Target, a bacterial DUF1848 domain-containing protein: MKIISASRRTDIPAFYSKWFLNRIRAGFCHWLNPFSKQVYRVLLQPEDCLAIVFWTRNPKPLLPHLDFLTDRGYYFYFHFTMIGYPKAIESSNPPLSVSIDTFKEISEYLSPDRVQWRYDPIVLSDLTPPSFHLQQFDFLSRNL

Starting minibinder: NDEAVLALLKRVMEEHGDVFKEDKYRAPGEGSASVAELYESIRPIDVDPSASDEEIMRIIRSA

Modelled complex:
């Protein structure tokens, strides 16, 4: 069995949830190793997947499909990236209050130990100095 | 051979439906992955059959 990472570079839950569900229904995907450039056939049946690990800044588009995944026998975890950057830095995120509510919804659906808040990357700029990050981390740690 | 493989994966994606057009939670132009980037994204991780629960959770945390 394998653990399936989906994904640290491409926000599959936010932008490619329909493509992912099509691959789940098909029972396989291809993986292009970015270093070797070799292509591997990846089996995606429930018996092939020890767990699916989602990496996302916005899991909302995937939420309607969690019952389908659960009913088919998949186990899955979320790494939920949440900082609250201004739109000038990250324009595609929901409002921070919506993201907090979504985090709580997933935590109740799965359990607290299956959704992890991640505060990365820490980008330092004129808009996001160290004081911004201290404030945002403190706020989020109290509200999640 | 990388170009031929990438062309095949692009055709497979088109034949299975245009997932980029159907993702209604994305603003136009946002999160535009190339075909190569999308197929790099579902990464399989081998797990030793003898792995402890602690080792499995460590893998999940860094997957």
């Amino acid at each position: 069995m394998k653990i399936i990472s989906a994904s640290r570079r491409t926000d599959i839950p936010a932008f490619y949830s329909k493509w992912f569900l099509n691959r789940i229904r098909a029972g396989f995907c291809h993986w292009l190793n970015p270093f070797s450039k070799q292509v591997y056939r990846v089996l995606l049946q429930p018996e092939d997947c020890l767990a699916i690990v989602f990496w996302t800044r916005n899991p909302k588009p995937l939420l309607p499909h969690l019952d389908f995944l659960t009913d088919r026998g998949y186990y899955f975890y979320f790494h939920f990236t949440m900082i609250g950057y201004p739109k000038a830095i990250e324009s595609s995120n929901p409002p921070l209050s919506v993201s907090i509510d979504t985090f709580k919804e997933i935590s109740e659906y799965l359990s607290p130990d299956r959704v992890q808040w991640r505060y990365d990357p820490i980008v330092l700029s004129d808009l996001t100095p160290p004081s911004f990050h201290l404030q945002q981390f403190d706020f989020l740690s109290r509200n999640l | 051979n990388d170009e031929a493989v990438l062309a095949l994966l692009k055709r497979v994606m088109e034949e299975h439906g245009d997932v980029f057009k159907e993702d209604k939670y994305r603003a136009p132009g946002e999160g535009s992955a190339s075909v190569a980037e999308l197929y790099e994204s579902i990464r399989p991780i081998d797990v030793d059959p003898s792995a402890s629960d602690e080792e499995i959770m460590r893998i999940i945390r860094s997957a």

All structures and binding outcomes described here were predicted by computation, and none was measured in an experiment.

## Step 1: Position 24

The mutation p.Lys24Asp gave a better predicted binder and became the baseline. Lys24, in a binder loop, had made no steady contact, and the aspartate only grazed target Trp19. Elsewhere, Val12 and Met13 in the binder's first helix gained contacts with the target's Val39, Phe28 and His30, while binder Arg26 stopped leaning on target Tyr16. Removing a positive charge near target Arg23 may have helped, but the direct contacts did not explain the gain.

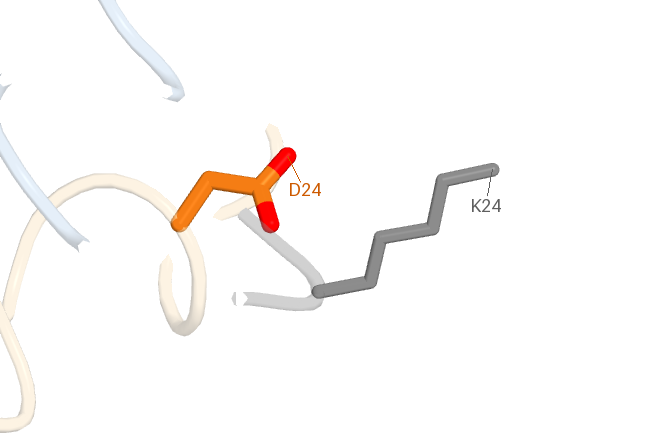
The site of p.Lys24Asp, with the old side chain gray and the new one orange; target residues, blue in the close-ups, are too distant to be drawn here. Dashes in these pictures mark polar contacts in a single prediction; the discussion ignores those that don't recur across predictions.

## Step 2: Position 44

With p.Pro44Val, predicted binding was essentially unchanged, and the baseline stood. In the binder's strand, proline had rested against target Trp31 and Val42. Valine kept the latter and exchanged the tryptophan for target Lys2 and Ile4, apparently an even trade.

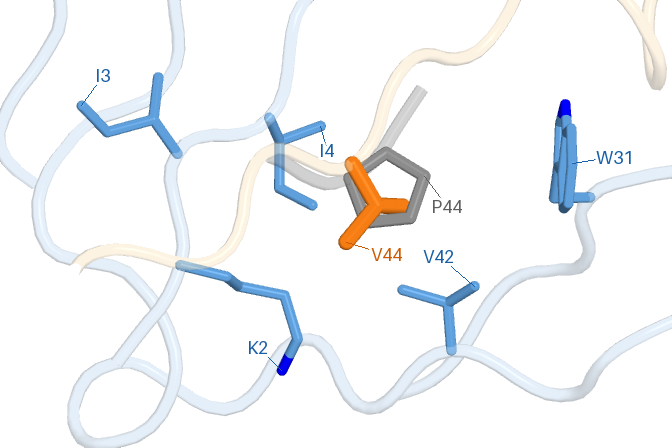
p.Pro44Val with target Lys2, Ile3, Ile4, Trp31 and Val42.

## Step 3: Position 39

The design carrying p.Tyr39His ranked better and was carried forward. Tyr39, in the binder's second helix, had hydrogen-bonded to target Trp19 and lain against Trp19, Cys29 and His30. Histidine gave up that hydrogen bond and the cysteine contact, but kept both ring contacts and the backbone hydrogen bond to target Leu32. Binder Pro28 and Ile42 also reached target Tyr16 and Ile4, respectively, so the smaller ring may have let its surroundings settle more closely.

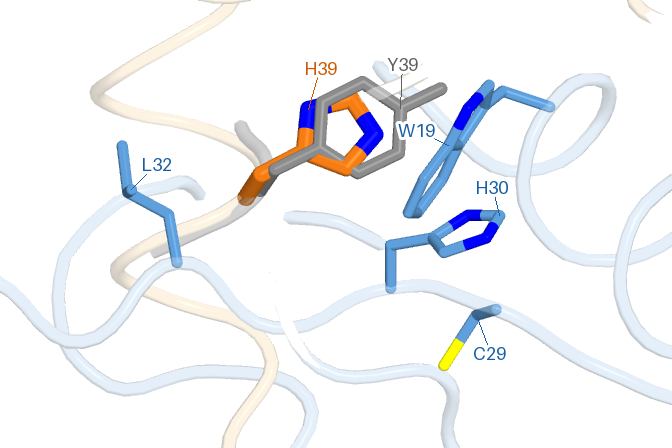
p.Tyr39His with target Trp19, Cys29, His30 and Leu32.

## Step 4: Positions 25, 31, 42 and 63

Together, p.Tyr25Ile + p.Gly31Leu + p.Ile42Val + p.Ala63Ser produced a predicted loss and were discarded. Binder Ile42, just before the strand, had nestled among target Ile4, Ala6, Ile12, Trp19, Phe20 and Cys29; the shorter valine reached only Trp19 and Cys29. Ile25 lost the tyrosine's hydrogen bond to target Arg23, Leu31 traded the glycine's backbone bond to target Tyr16 for contact with Phe15, and Ser63 lost the alanine's contact with target Val53. An underfilled hydrophobic pocket was a plausible cause, though no mutation was isolated.

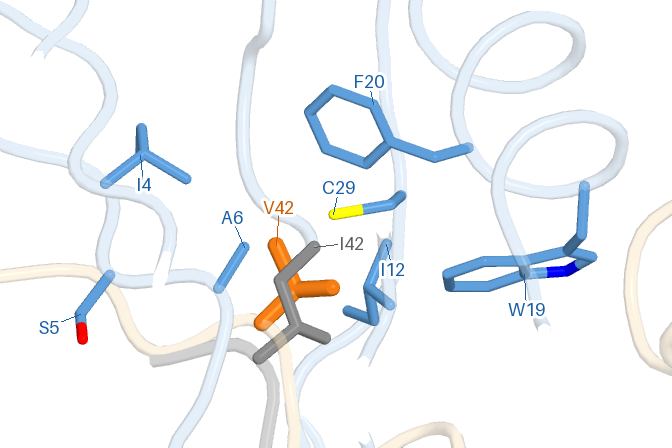
p.Ile42Val with target Ile4, Ser5, Ala6, Ile12, Trp19, Phe20 and Cys29.

## Step 5: Position 40

By the model, p.Glu40Ser made the design less likely to bind, so glutamate stayed. From the second helix, Glu40 had stretched across target Leu32 and Pro34 and formed a salt bridge with Lys37. Serine kept the backbone hydrogen bond to target Trp31 and bonded to the Leu32 backbone, but lost the packing and the salt bridge. It was probably too short to cover this surface.

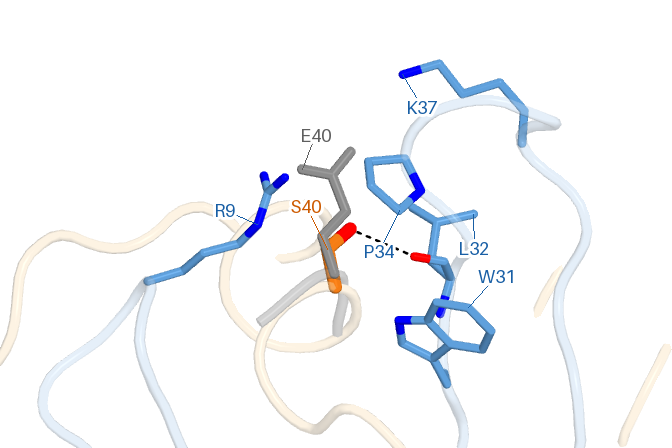
p.Glu40Ser with target Arg9, Trp31, Leu32, Pro34 and Lys37.

## Step 6: Position 44

Tried on the baseline that now held His39, p.Pro44Val ranked about the same and was not kept. Valine again swapped target Trp31 for Lys2 and Ile4. Binder Ile42 gained a backbone hydrogen bond to target Trp31 but lost several pocket contacts, which may have offset any benefit.

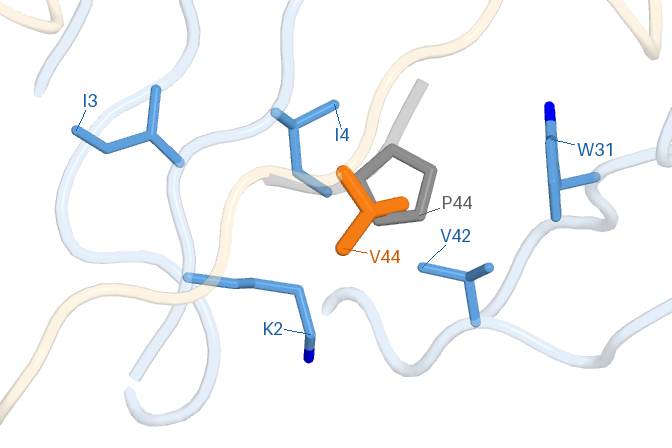
p.Pro44Val with target Lys2, Ile3, Ile4, Trp31 and Val42.

## Step 7: Position 8

The mutation p.Leu8Lys was expected neither to help nor to hurt, and leucine remained. In the first helix, Leu8 had touched target Val39. Lysine preserved that contact, presumably through its aliphatic stem, and added a hydrogen bond to the backbone of target Lys37. Such a bond may earn little where it competes with water.

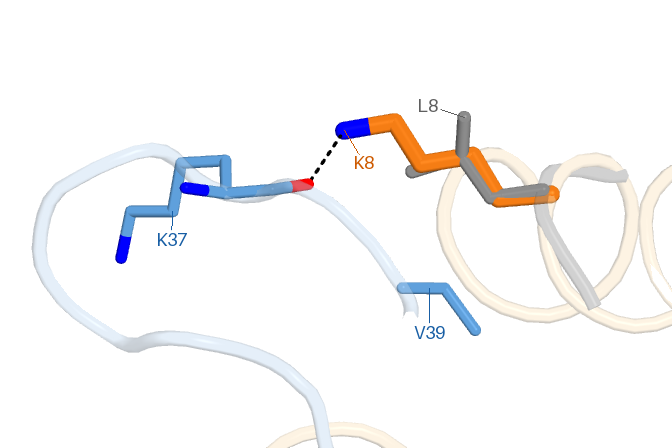
p.Leu8Lys with target Lys37 and Val39.

## Step 8: Position 30

The ranking hardly moved with p.Glu30Asp, leaving the baseline in place. Both versions of this binder loop residue made the same backbone-to-backbone hydrogen bond with target Phe15, an interaction that need not depend on side-chain length.

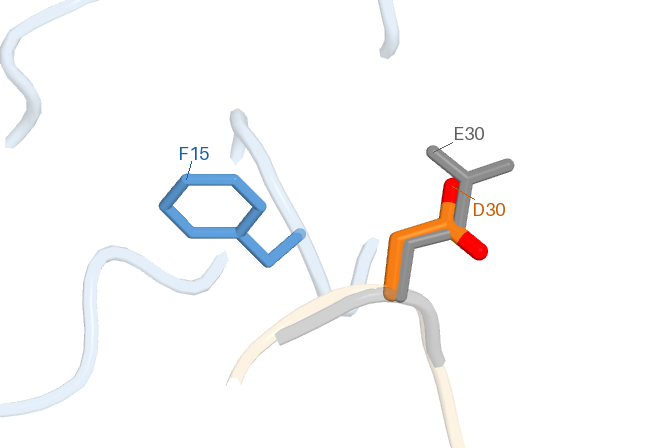
p.Glu30Asp with target Phe15.

## Step 9: Positions 5, 16, 43 and 62

The combination p.Val5Phe + p.His16Asn + p.Arg43Leu + p.Ser62Tyr brought a predicted gain, and all four entered the baseline. The contacts changed little. Phe5 met target Leu32 as valine had, Asn16 largely withdrew from target Arg41, and Tyr62 retained a backbone hydrogen bond to target Arg8. In the strand, Leu43 kept the arginine's backbone pairing with target Ser5 and its contact with Trp31. Binder Asp24 also formed a salt bridge with target Arg23. Leucine may suit the tryptophan while removing positive charge near a basic surface, but no single mutation could be credited.

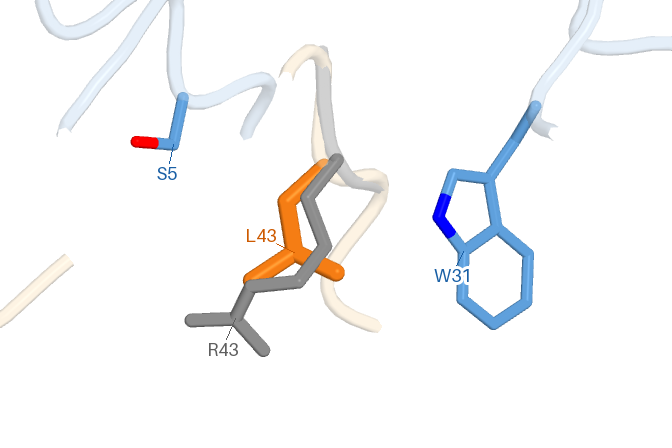
p.Arg43Leu with target Ser5 and Trp31.

## Step 10: Position 40

With p.Glu40His, the design was about as likely to bind, by the model, and the baseline was retained. Glu40 had by now formed salt bridges with target Arg9 and Lys37. Histidine lost these and the Leu32 contact, but lay against Arg9, hydrogen-bonded to it and still touched Pro34. Set beside the serine result, this suggested that a polar side chain with enough reach could stand in for the negative charge.

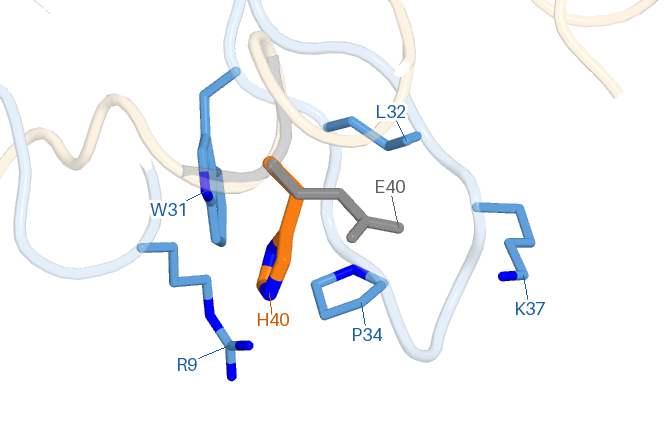
p.Glu40His with target Arg9, Trp31, Leu32, Pro34 and Lys37.

## Step 11: Positions 13, 28, 38 and 45

A large predicted loss followed p.Met13Phe + p.Pro28Ala + p.Leu38Phe + p.Ile45Arg, and none was kept. Phe13 preserved the methionine's contacts, but Ala28 only skimmed target Tyr16 and Trp19, where proline had sat firmly. Arg45 kept the strand's backbone pairing with target Ile3 while losing the hydrophobic contact. In the second helix, Phe38 retained the leucine's contacts with target Ile12, Tyr16 and Trp19 and added Thr10, yet binder Gly31 and Ala33 lost their hydrogen bonds to Tyr16. Crowding by the ring and lost packing at positions 28 and 45 were all possible causes.

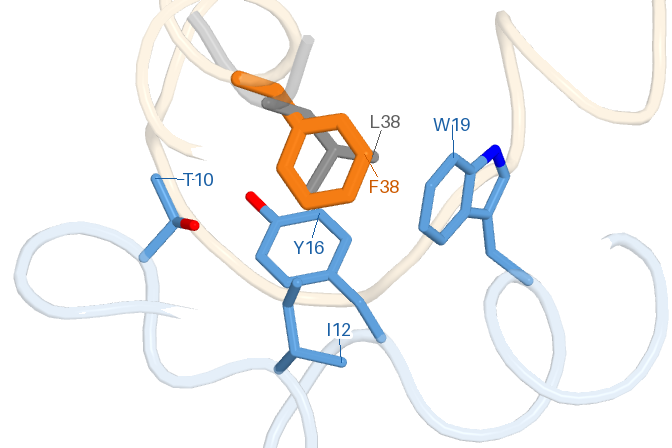
p.Leu38Phe with target Thr10, Ile12, Tyr16 and Trp19.

## Step 12: Position 37

The mutation p.Glu37Thr made no real difference to predicted binding and was not adopted. Glutamate, in the second helix, had just brushed target Thr10, and threonine was similarly loose against Arg9 and Thr10. The position seemed peripheral.

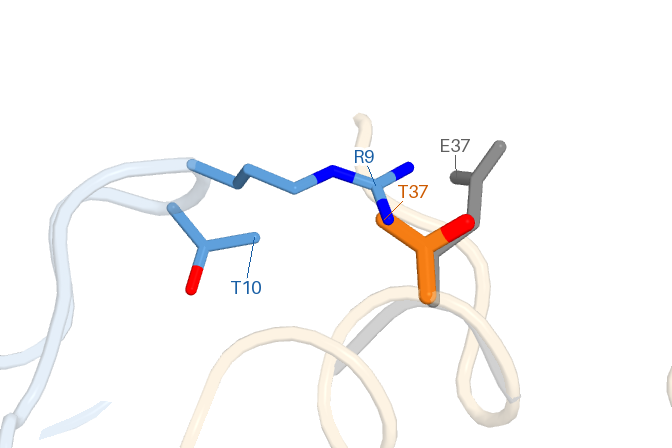
p.Glu37Thr with target Arg9 and Thr10.

## Step 13: Positions 37, 38, 42 and 43

The design with p.Glu37Leu + p.Leu38Phe + p.Ile42Val + p.Leu43Phe ranked far worse and was dropped. It could not be placed reliably on the target, so its new contacts could not be interpreted. Binder Leu38, Ile42 and Leu43 had together covered much of the hydrophobic surface around target Trp19 and Trp31. Reshaping all three may have spoiled the fit; Phe38 and Val42 had each appeared in an earlier losing combination.

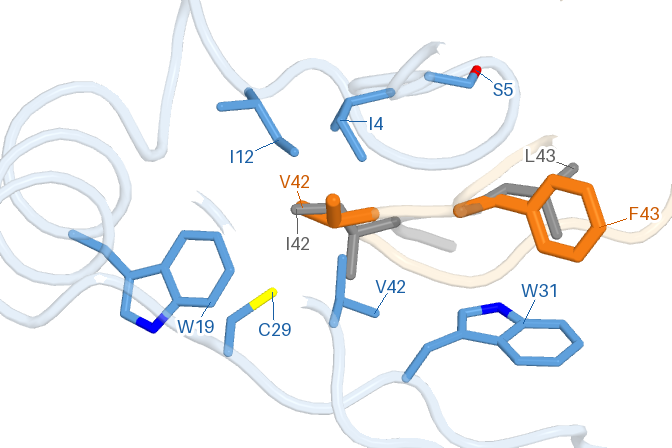
p.Ile42Val and p.Leu43Phe with target Ile4, Ser5, Ile12, Trp19, Cys29, Trp31 and Val42.

## Step 14: Positions 8, 33, 43 and 46

The set p.Leu8Val + p.Ala33Ser + p.Leu43Met + p.Asp46Tyr ranked level with the baseline, which stayed. Binder Val8 and Met43 reproduced the leucines' contacts, including that with target Trp31. Ser33 added a hydrogen bond to target Thr10 and contact with Tyr16. Tyr46 replaced a salt bridge to target Lys2 with packing, while binder Ile45 lost side-chain contact with target Ile3. Small gains and losses may have cancelled.

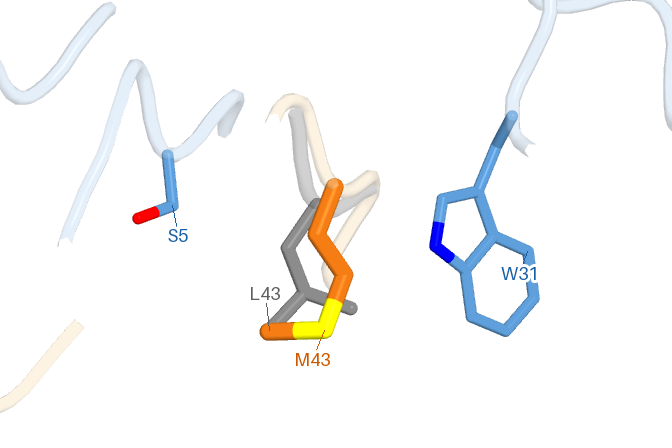
p.Leu43Met with target Ser5 and Trp31.

## Step 15: Position 38

On its own, p.Leu38Asn gave a far poorer predicted binder and was rejected. Leucine had sat among target Ile12, Tyr16 and Trp19. Asparagine kept only Tyr16, and a new hydrogen bond to target Thr10 did not compensate. Binder Pro28 and Gly31 also lost their hold on Tyr16. The similar size of the two side chains suggested that polarity was the problem, since an amide is costly to bury against a hydrophobic patch.

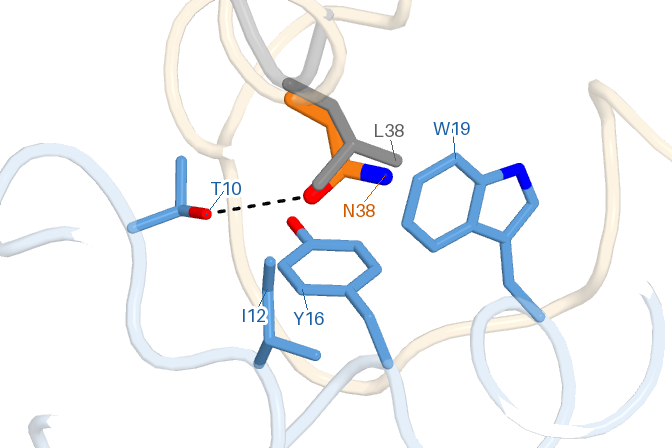
p.Leu38Asn with target Thr10, Ile12, Tyr16 and Trp19.

## Step 16: Positions 18, 37, 40 and 43

The combination p.Asp18Glu + p.Glu37Ile + p.Glu40Arg + p.Leu43Ile was expected to hurt badly and was not kept. Arg40 lost the glutamate's salt bridges and brought a positive charge close to target Arg9. Ile43 stayed paired with target Ser5 but no longer touched Trp31. Glu18 kept the salt bridge to target Arg41 but left Phe28, and Ile37 remained marginal. Charge repulsion and lost packing were likely contributors, although they could not be separated.

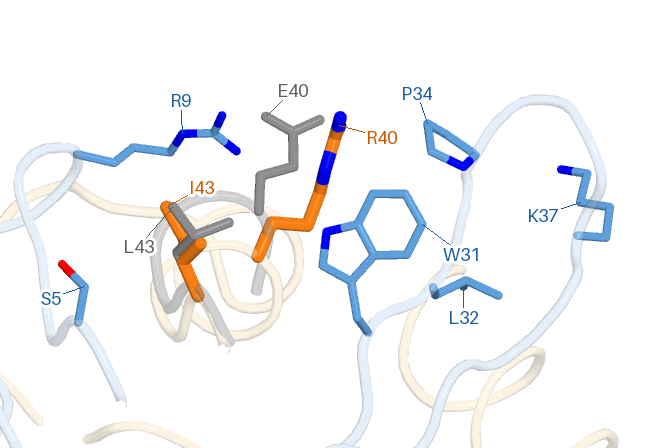
p.Glu40Arg and p.Leu43Ile with target Ser5, Arg9, Trp31, Leu32, Pro34 and Lys37.

## The final design

The best design, from step 9, carried p.Val5Phe + p.His16Asn + p.Lys24Asp + p.Tyr39His + p.Arg43Leu + p.Ser62Tyr. It ranked far better than the start, with a confidently predicted interface.

Final sequence: NDEAFLALLKRVMEENGDVFKEDDYRAPGEGSASVAELHESILPIDVDPSASDEEIMRIIRYA

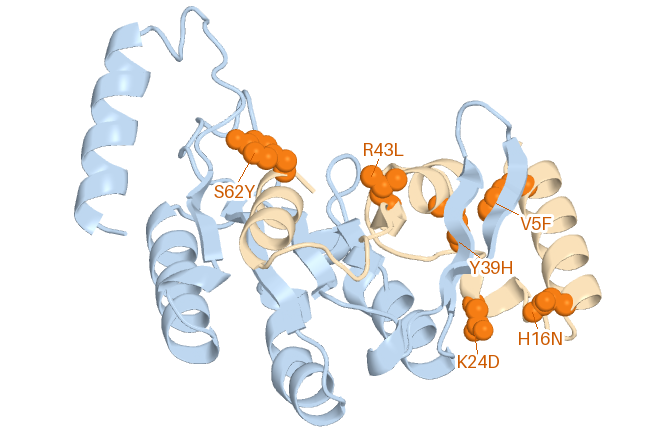
The final complex, with the target pale blue, the binder pale orange and side chains that differ from the start as orange spheres.

## What the target wants

The predictions favor a binder that covers the hydrophobic patch around target Ile12, Tyr16, Trp19 and Phe20. Leucine at binder position 38 had the clearest support, and histidine at 39 was preferred to tyrosine. Pro28 and Ile42 looked worth keeping, though they were changed only in combinations.

The modelled interface also relied on binder positions 43 and 45 pairing by their backbones with target Ser5 and Ile3, with leucine or methionine at 43 against target Trp31 and isoleucine at 45 against Ile3. Hydrophobic residues in the first helix covered target Phe28, His30, Leu32 and Val39, while those in the third, never mutated, covered Leu50, Val53 and Tyr77.

Around the edge, the predictions favor glutamate or histidine at binder position 40 and acidic residues facing the target's basic ones, as Asp24 faced Arg23. Binder positions 8, 30, 37 and 44 tolerated the single substitutions tried. They argue against asparagine at 38 and serine at 40 and, less certainly, against phenylalanine at 38, valine at 42, arginine at 40 or 45, and isoleucine or phenylalanine at 43.